User: The target is a helix-turn-helix XRE transcriptional regulator from Caudoviricetes, possibly just one domain of it: MRYESNGLNVRVRRMMQATGITQMDLAERAGMTQGGIGHIVTGRTKMVGAEVIFKLADALECDAKWLATGEE

The starting binder is a nanobody, numbered sequentially along its chain: QVQLQESGGGLVQAGGSLRLSCAASGSTDSISITGWYRQAPGKEREFVAAITWRGTINYADSVKGRFTISRDNAKNTVYLQMNSLKPEDTAVYYCAVHLDRRPIDMYWGQGTQVTVSS

Modelled complex:
């Protein structure tokens, strides 16, 4: 399977798989609605502001720059 | 760069307990997530539990309330305490680590057999 080189949704899903965090857990930890997380995970929301990036990165315990851009 | 050794598997009667250990060596300072996974014969490997570098813990629904993951940083070892074991818990149990807060690189142990008899 090819790795996609884009997309906040792909990196969020990879962190959820690695940590075992569910969409419901992520919503709660990030202070967001389950619907908002669902839109991110499915790719309906392709880009978000910096505040949302930092909330997600903190909840997923990952590097925020990598989460936002895919770059180290 | 990181080597993992699982131990503590074995044969146990249903309702019994086992404690698995995952000892890490090498470049252990970069470990961001340690997870336990299991694979029964003829089935896909499935997530069991994980602990992050901040100490956040998550479990698969099938093991919640029965299994406990914990970490001893001084020994670079992560444990899986498995209580109230059922025959369906029978599998090879693997530990795995992710490095550098990015799930790009993943290192696996060789696995330890857990067999639960009815």
């Amino acid at each position: 399977m090819r790795y996609e080189s884009n997309g906040l949704n792909v990196r969020v899903r990879r962190m959820m798989q690695a940590t075992g965090i569910t969409q419901m857990d992520l919503a709660e930890r990030a202070g967001m609605t389950q619907g908002g997380i669902g839109h991110i995970v499915t790719g309906r929301t392709k880009m978000v502001g910096a505040e949302v990036i930092f909330k997600l990165a903190d909840a997923l315990e990952c590097d925020a720059k990598w989460l936002a851009t895919g770059e180290e | 760069q990181v080597q993992l050794q699982e131990s503590g598997g074995g044969l146990v009667q249903a309702g019994g307990s086992l404690r698995l250990s995952c000892a890490a060596s090498g470049s252990t300072d970069s470990i961001s997530i340690t997870g336990w996974y299991r694979q029964a014969p003829g089935k896909e490997r499935e997530f069991v539990a994980a602990i992050t570098w901040r100490g956040t813990i998550n479990y698969a629904d099938s093991v919640k309330g029965r299994f406990t993951i914990s970490r001893d940083n001084a020994k670079n070892t992560v444990y899986l305490q498995m209580n109230s074991l059922k025959p369906e818990d029978t599998a090879v149990y693997y530990c795995a680590v992710h490095l550098d807060r990015r799930p790009i690189d993943m290192y696996w142990g060789q696995g330890t057999q857990v067999t639960v008899s009815s």

Where does it sit?

Advisor: The site includes the target's helical stretch from R14 to T19, the loop at G20, an acidic patch formed by D58, E61 and D63, and W66 with E72. The binder's CDR1 residue I33 and framework residue F47 lie against T19, CDR2 faces D58 and E61, and CDR3 reaches across to W66. Every structure and outcome here reflects how a predictive model sees the interface, with no laboratory measurement behind it.

User: Judge the D100N design: does predicted binding to the target drop?

Advisor: No, it climbs, and this design becomes the incumbent, the best so far. In CDR3, D100 has no stable target contact, while N100 just grazes the target's D63. The binder's R101 trades a hydrogen bond to the target's C62 backbone for a salt bridge with D63. Removing a negative charge near an acidic patch probably eases repulsion.

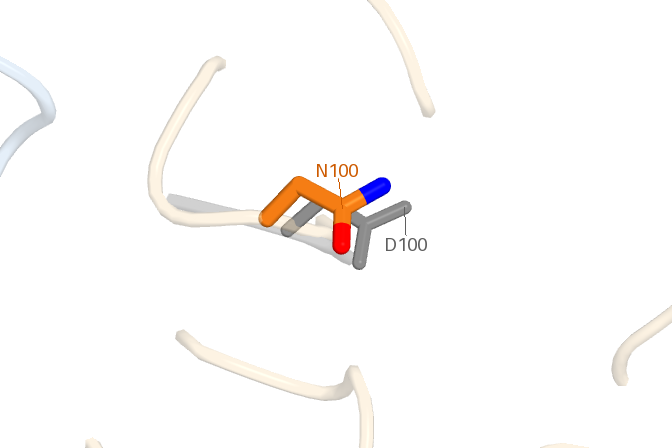
D100N, with no target residue near enough to draw; close-ups show old side chains in gray, new ones in orange and target residues in blue. Each close-up shows one of several predicted models, with close polar atoms joined by dashes; the text counts only contacts that most of the models share.

User: After R101H+P103F, does the binder bind more or less avidly?

Advisor: Less avidly, the prediction suggests, so the incumbent stays. In CDR3, H101 only brushes the target's E72, giving up arginine's contacts with C62 and D63. F103 keeps proline's contact with W66 but loses R14 and M15, and the binder's R102 comes away from W66 and E72. Either mutation could be responsible.

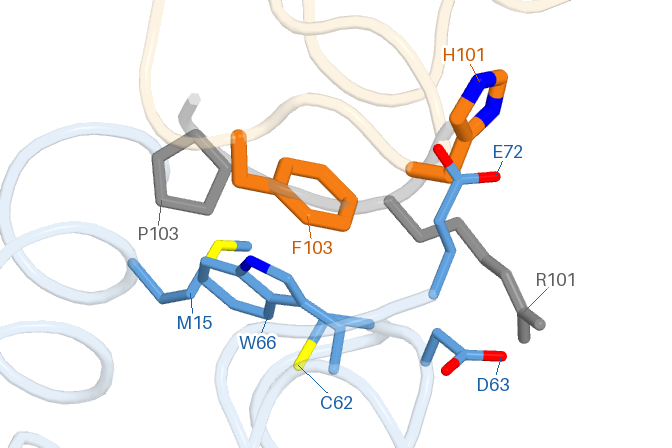
R101H+P103F near target M15, C62, D63, W66 and E72, with the old binder superimposed on the new pose.

User: What does R54E do to affinity for the target?

Advisor: It reduces predicted affinity, and the mutation is discarded. R54 in CDR2 forms a salt bridge with the target's D58 and a hydrogen bond to its backbone. Glutamate loses both and puts a negative charge beside the target's E61. Repulsion in place of attraction likely outweighs the contacts gained elsewhere.

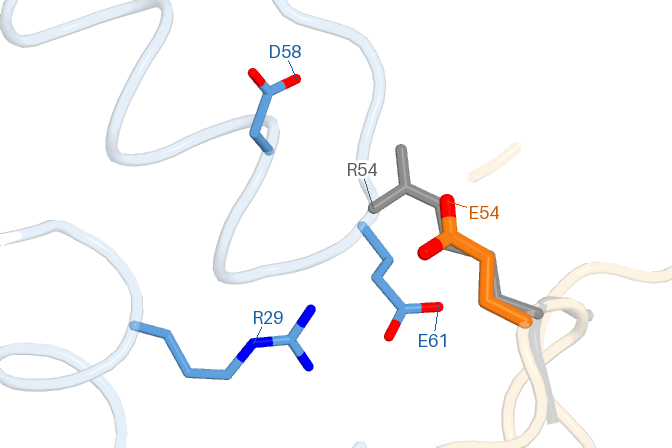
R54E with target R29, D58 and E61.

User: Does R54H+R101L confer improved recognition of the target?

Advisor: No, predicted recognition worsens sharply, and the incumbent stands. The model cannot place this binder reliably, so there are no new contacts to read. The pair removes the arginines that reach the target's D58 and D63, plausibly stripping support from both CDR2 and CDR3, though their shares cannot be separated.

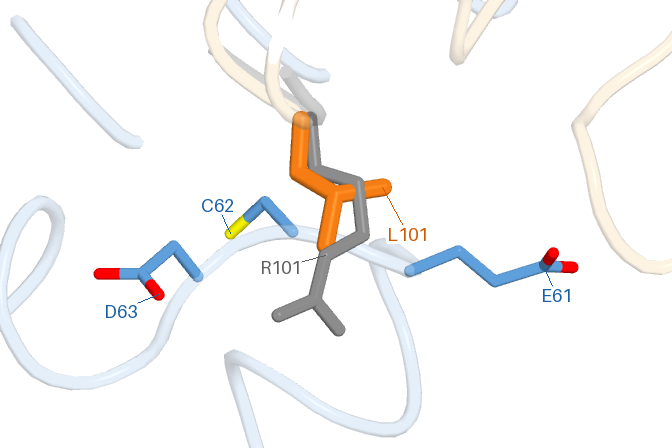
The R101L mutation with target E61, C62 and D63.

User: Judge P103G: does binding drop?

Advisor: No, predicted binding climbs, making this the incumbent. Proline in CDR3 rests against the target's R14, M15 and W66, whereas glycine only skims them, and the binder's R101 loses its salt bridge with D63. These losses don't explain the gain. Perhaps glycine allows a loop shape that proline's ring forbids.

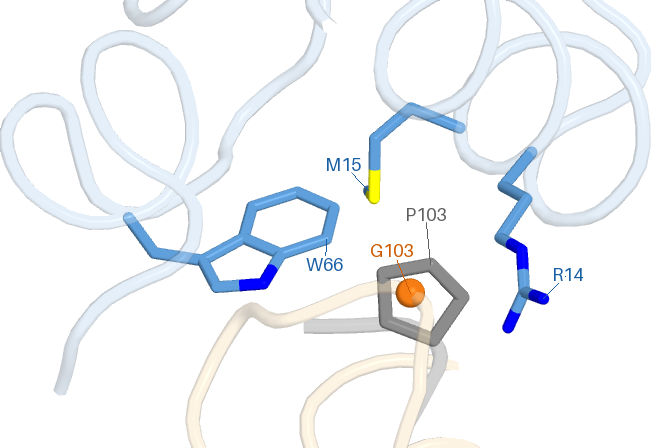
P103G with target R14, M15 and W66.

User: After R102Y, is binding more or less avid?

Advisor: Less avid, according to the model, so R102 stays. Tyrosine at this CDR3 position keeps arginine's contacts with the target's W66 and E72 and adds D63. The contacts leave the decline unexplained, although a stiff, broad ring may fit this spot poorly.

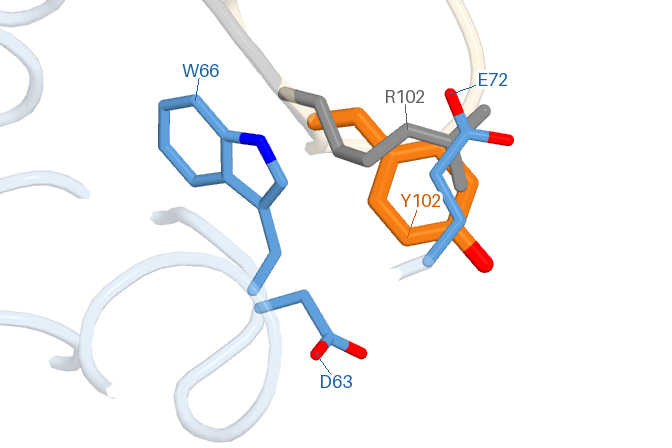
R102Y with target D63, W66 and E72.

User: What does R101I do to affinity?

Advisor: Predicted affinity falls steeply, and the incumbent is kept. R101 lies against the target's C62 and D63, with a backbone-to-backbone hydrogen bond to D63. Isoleucine holds no lasting contact, and the binder's W53 loses its hydrogen bond to the E61 backbone. A short, branched hydrophobe seems ill suited to this polar loop.

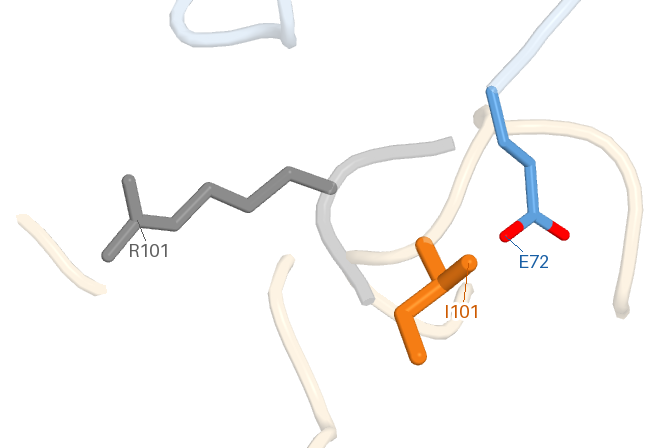
R101I with target E72, the old binder overlaid on the new pose.

User: Does I33T+N58D improve recognition?

Advisor: No, computed recognition is far poorer, with no dependable binding geometry, and neither mutation is kept. In the incumbent, I33 covers the target's A18 and T19, while N58 in CDR2 hydrogen bonds to the T19 backbone and touches G20. Threonine offers less hydrophobic surface, and aspartate cannot donate a side-chain hydrogen bond. Either might matter.

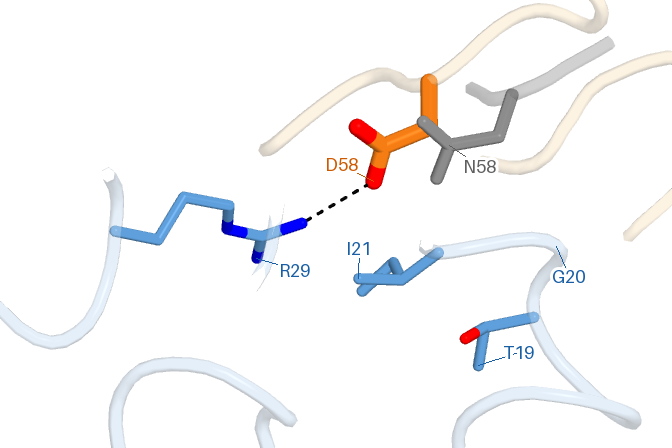
The N58D mutation with target T19, G20, I21 and R29.

User: Judge R54Q+N58M: does binding drop?

Advisor: Yes, predicted binding drops heavily, so the incumbent remains. Again the model settles on no trustworthy arrangement. Glutamine lacks the charge for a salt bridge with the target's D58, and methionine lacks the amide that reaches the T19 backbone. Both losses may hurt CDR2, but this design isolates neither.

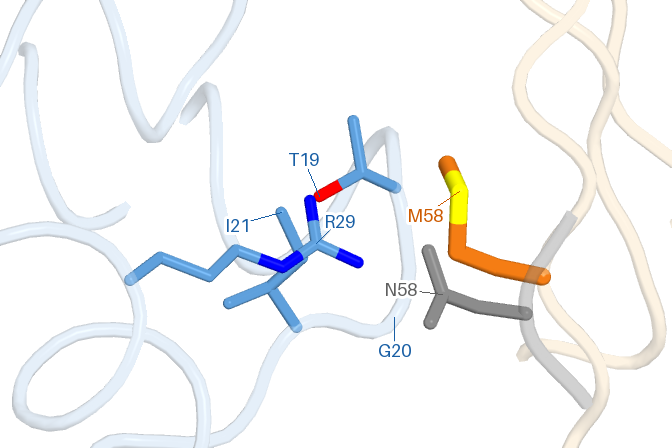
The N58M mutation with target T19, G20, I21 and R29.

User: After I33L+R102T, does it bind more or less avidly?

Advisor: More avidly, the model indicates, and both mutations enter the incumbent. L33 covers the target's A18 and T19 as isoleucine does, while T102 keeps W66 and releases E72. The binder's framework residues Y37 and F47 now meet A18, with Y37 hydrogen bonding to its backbone, although H98 leaves A18 and N58 leaves G20. Better seating against the helix may explain the gain, but neither mutation can be credited alone.

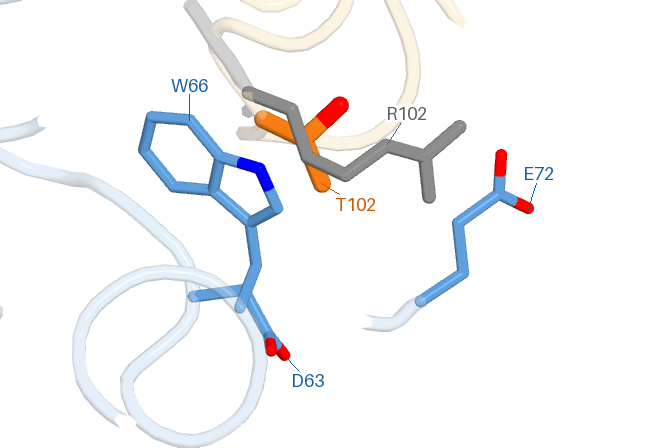
The R102T mutation with target D63, W66 and E72.

User: What does T52M do to affinity?

Advisor: It raises predicted affinity, giving a new incumbent. In CDR2, threonine touches and hydrogen bonds to the target's E61. Methionine gives up that bond but nestles among T19, I21, L60 and E61. The backbones of the binder's W53 and R54 now hydrogen bond to E61, and N58 bonds to the G20 backbone. The long, flexible side chain probably fills a hydrophobic niche beyond threonine's reach.

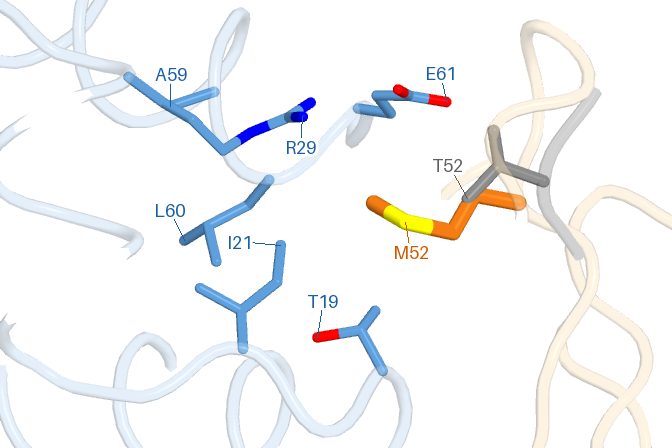
T52M with target T19, I21, R29, A59, L60 and E61.

User: Does M52T+I104V improve recognition?

Advisor: No, modelled recognition worsens, so M52 and I104 stay. T52 returns to contacting only the target's E61, and the hydrogen bonds gained with methionine disappear. In CDR3, isoleucine spans the target's R2, E4, W66 and E72, while the shorter valine reaches only W66. Undoing T52M likely accounts for some of the loss, leaving valine's share uncertain.

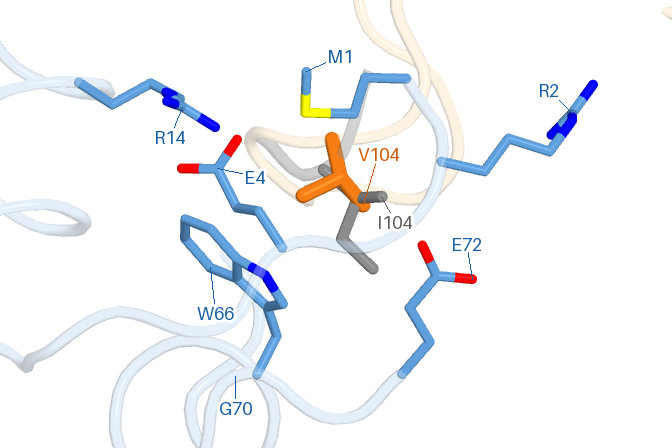
The I104V mutation with target R2, E4, W66, E72 and their neighbours.

User: Judge D105A: does binding drop?

Advisor: No, predicted binding holds about steady, and the incumbent keeps D105. Alanine loses this CDR3 residue's salt bridge with the target's R2, and the binder's I104 slips off R2 and E4. These contacts near the target's N-terminus apparently contribute little.

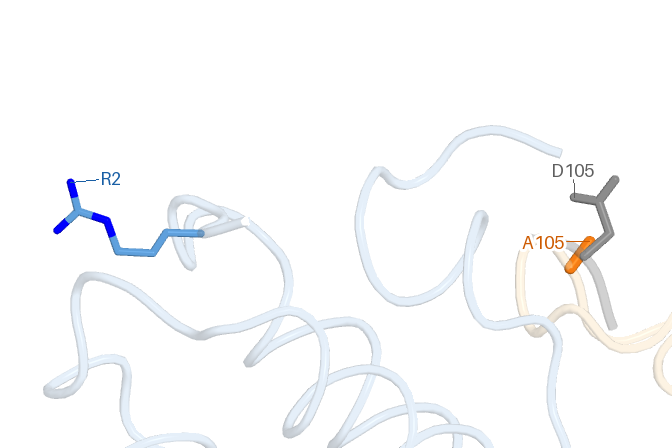
D105A with target R2.

User: After L33E, is binding more or less avid?

Advisor: Less avid in the prediction, so leucine is retained. L33 sits firmly on the target's A18 and T19, whereas glutamate only grazes them and M15. The binder's H98 also loses its contact with M15. A carboxylate is probably a poor match for this largely nonpolar helix face.

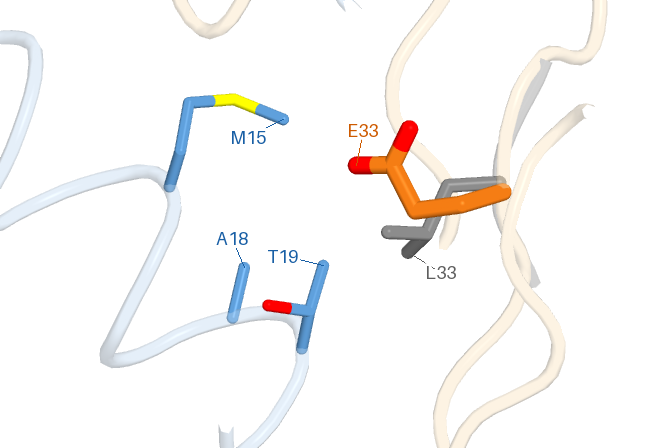
L33E with target M15, A18 and T19.

User: What does R101N do to affinity?

Advisor: It greatly reduces predicted affinity, and R101 stays. Asparagine still touches the target's C62 and keeps the backbone hydrogen bond with D63. However, it loses the packing against D63 and the hydrogen bond to the C62 backbone that arginine makes in this incumbent, and the binder's L33 lifts off A18 and T19. Since isoleucine also fares badly, polarity alone seems insufficient, and arginine's length and charge may both matter.

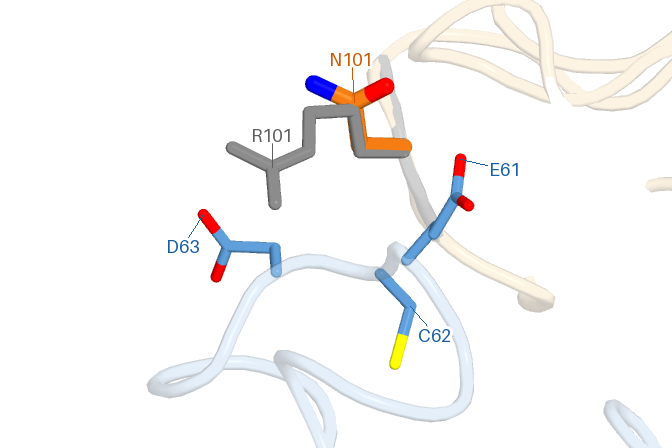
R101N with target E61, C62 and D63.

User: Does G55D improve recognition?

Advisor: No, predicted recognition is essentially unaffected, and G55 stays. Both residues at this CDR2 position only brush the target's E61, though the binder's M52 loses contact with L60. The position seems peripheral enough to tolerate a negative charge.

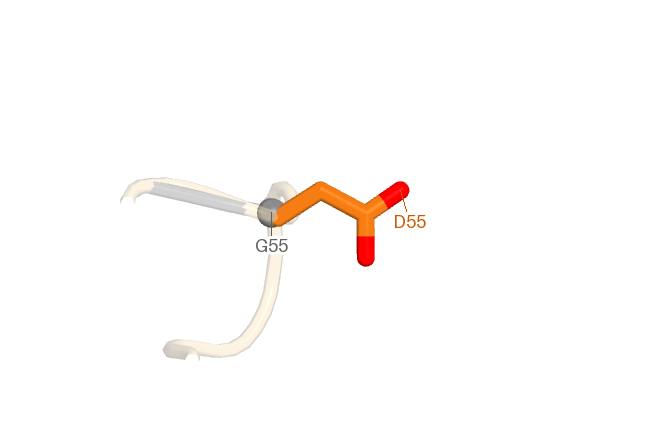
G55D, with no target residue close enough to be drawn.

User: Judge N100F: does binding drop?

Advisor: Yes, predicted binding plunges, so asparagine remains. N100 lightly touches the target's D63 and E72, and phenylalanine just as lightly touches E61 and D63. The larger changes lie elsewhere: the binder's R101 loses its hold on C62 and L33 leaves T19, despite new target contacts from G103 and I104. The bulky ring may push CDR3 out of position.

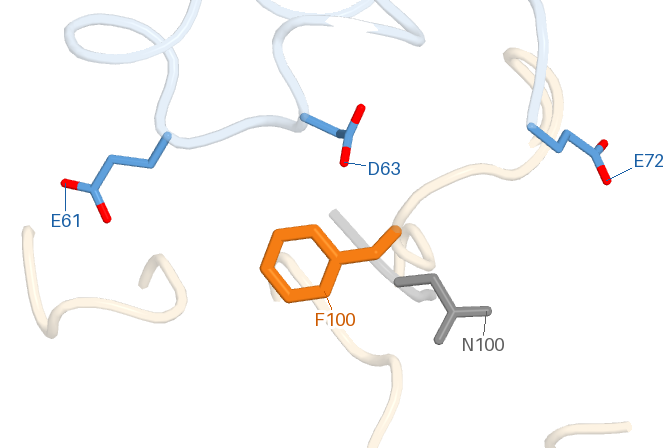
N100F with target E61, D63 and E72.

User: Which design comes out best overall?

Advisor: The one carrying I33L+T52M+D100N+R102T+P103G. It is predicted to bind far better than the start, with a confidently modelled interface.

Its sequence is: QVQLQESGGGLVQAGGSLRLSCAASGSTDSISLTGWYRQAPGKEREFVAAIMWRGTINYADSVKGRFTISRDNAKNTVYLQMNSLKPEDTAVYYCAVHLNRTGIDMYWGQGTQVTVSS

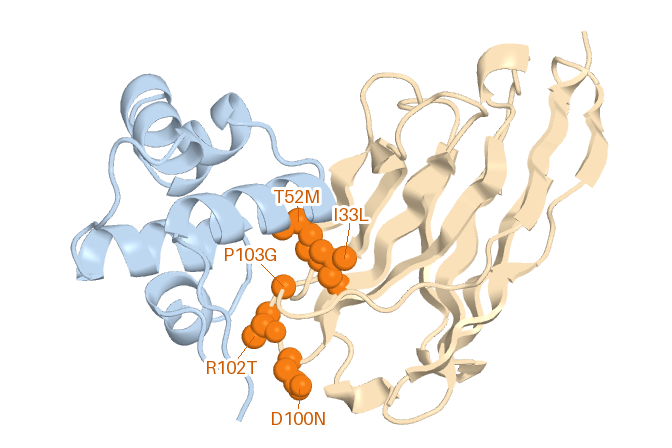
The final complex, with the target in pale blue, the binder in pale orange and side chains that differ from the start as orange spheres.

User: What does this target want from a binder?

Advisor: The predictions favor arginines along its acidic patch: binder R54 paired with target D58, and binder R101 laid along C62 and D63. They also favor hydrophobic side chains beside that patch, with M52 reaching the target's I21 and L60, and L33 covering A18 and T19 alongside the framework's Y37 and F47.

In CDR3, they favor a modest, neutral residue such as asparagine at 100 and glycine at 103, whose backbone hydrogen bonds to the target's R14 in the final model. T102 and I104 against the target's W66, and N58 bonding to the T19 and G20 backbones, look worth keeping, though their support comes from paired mutations. Binder positions 55 and 105 appear more forgiving.

The changes to avoid, on these predictions, are acidic residues at 33, 54 or 100, aromatic rings at 100 or 102, a return to threonine at 52, and replacing R101 with a shorter, uncharged side chain.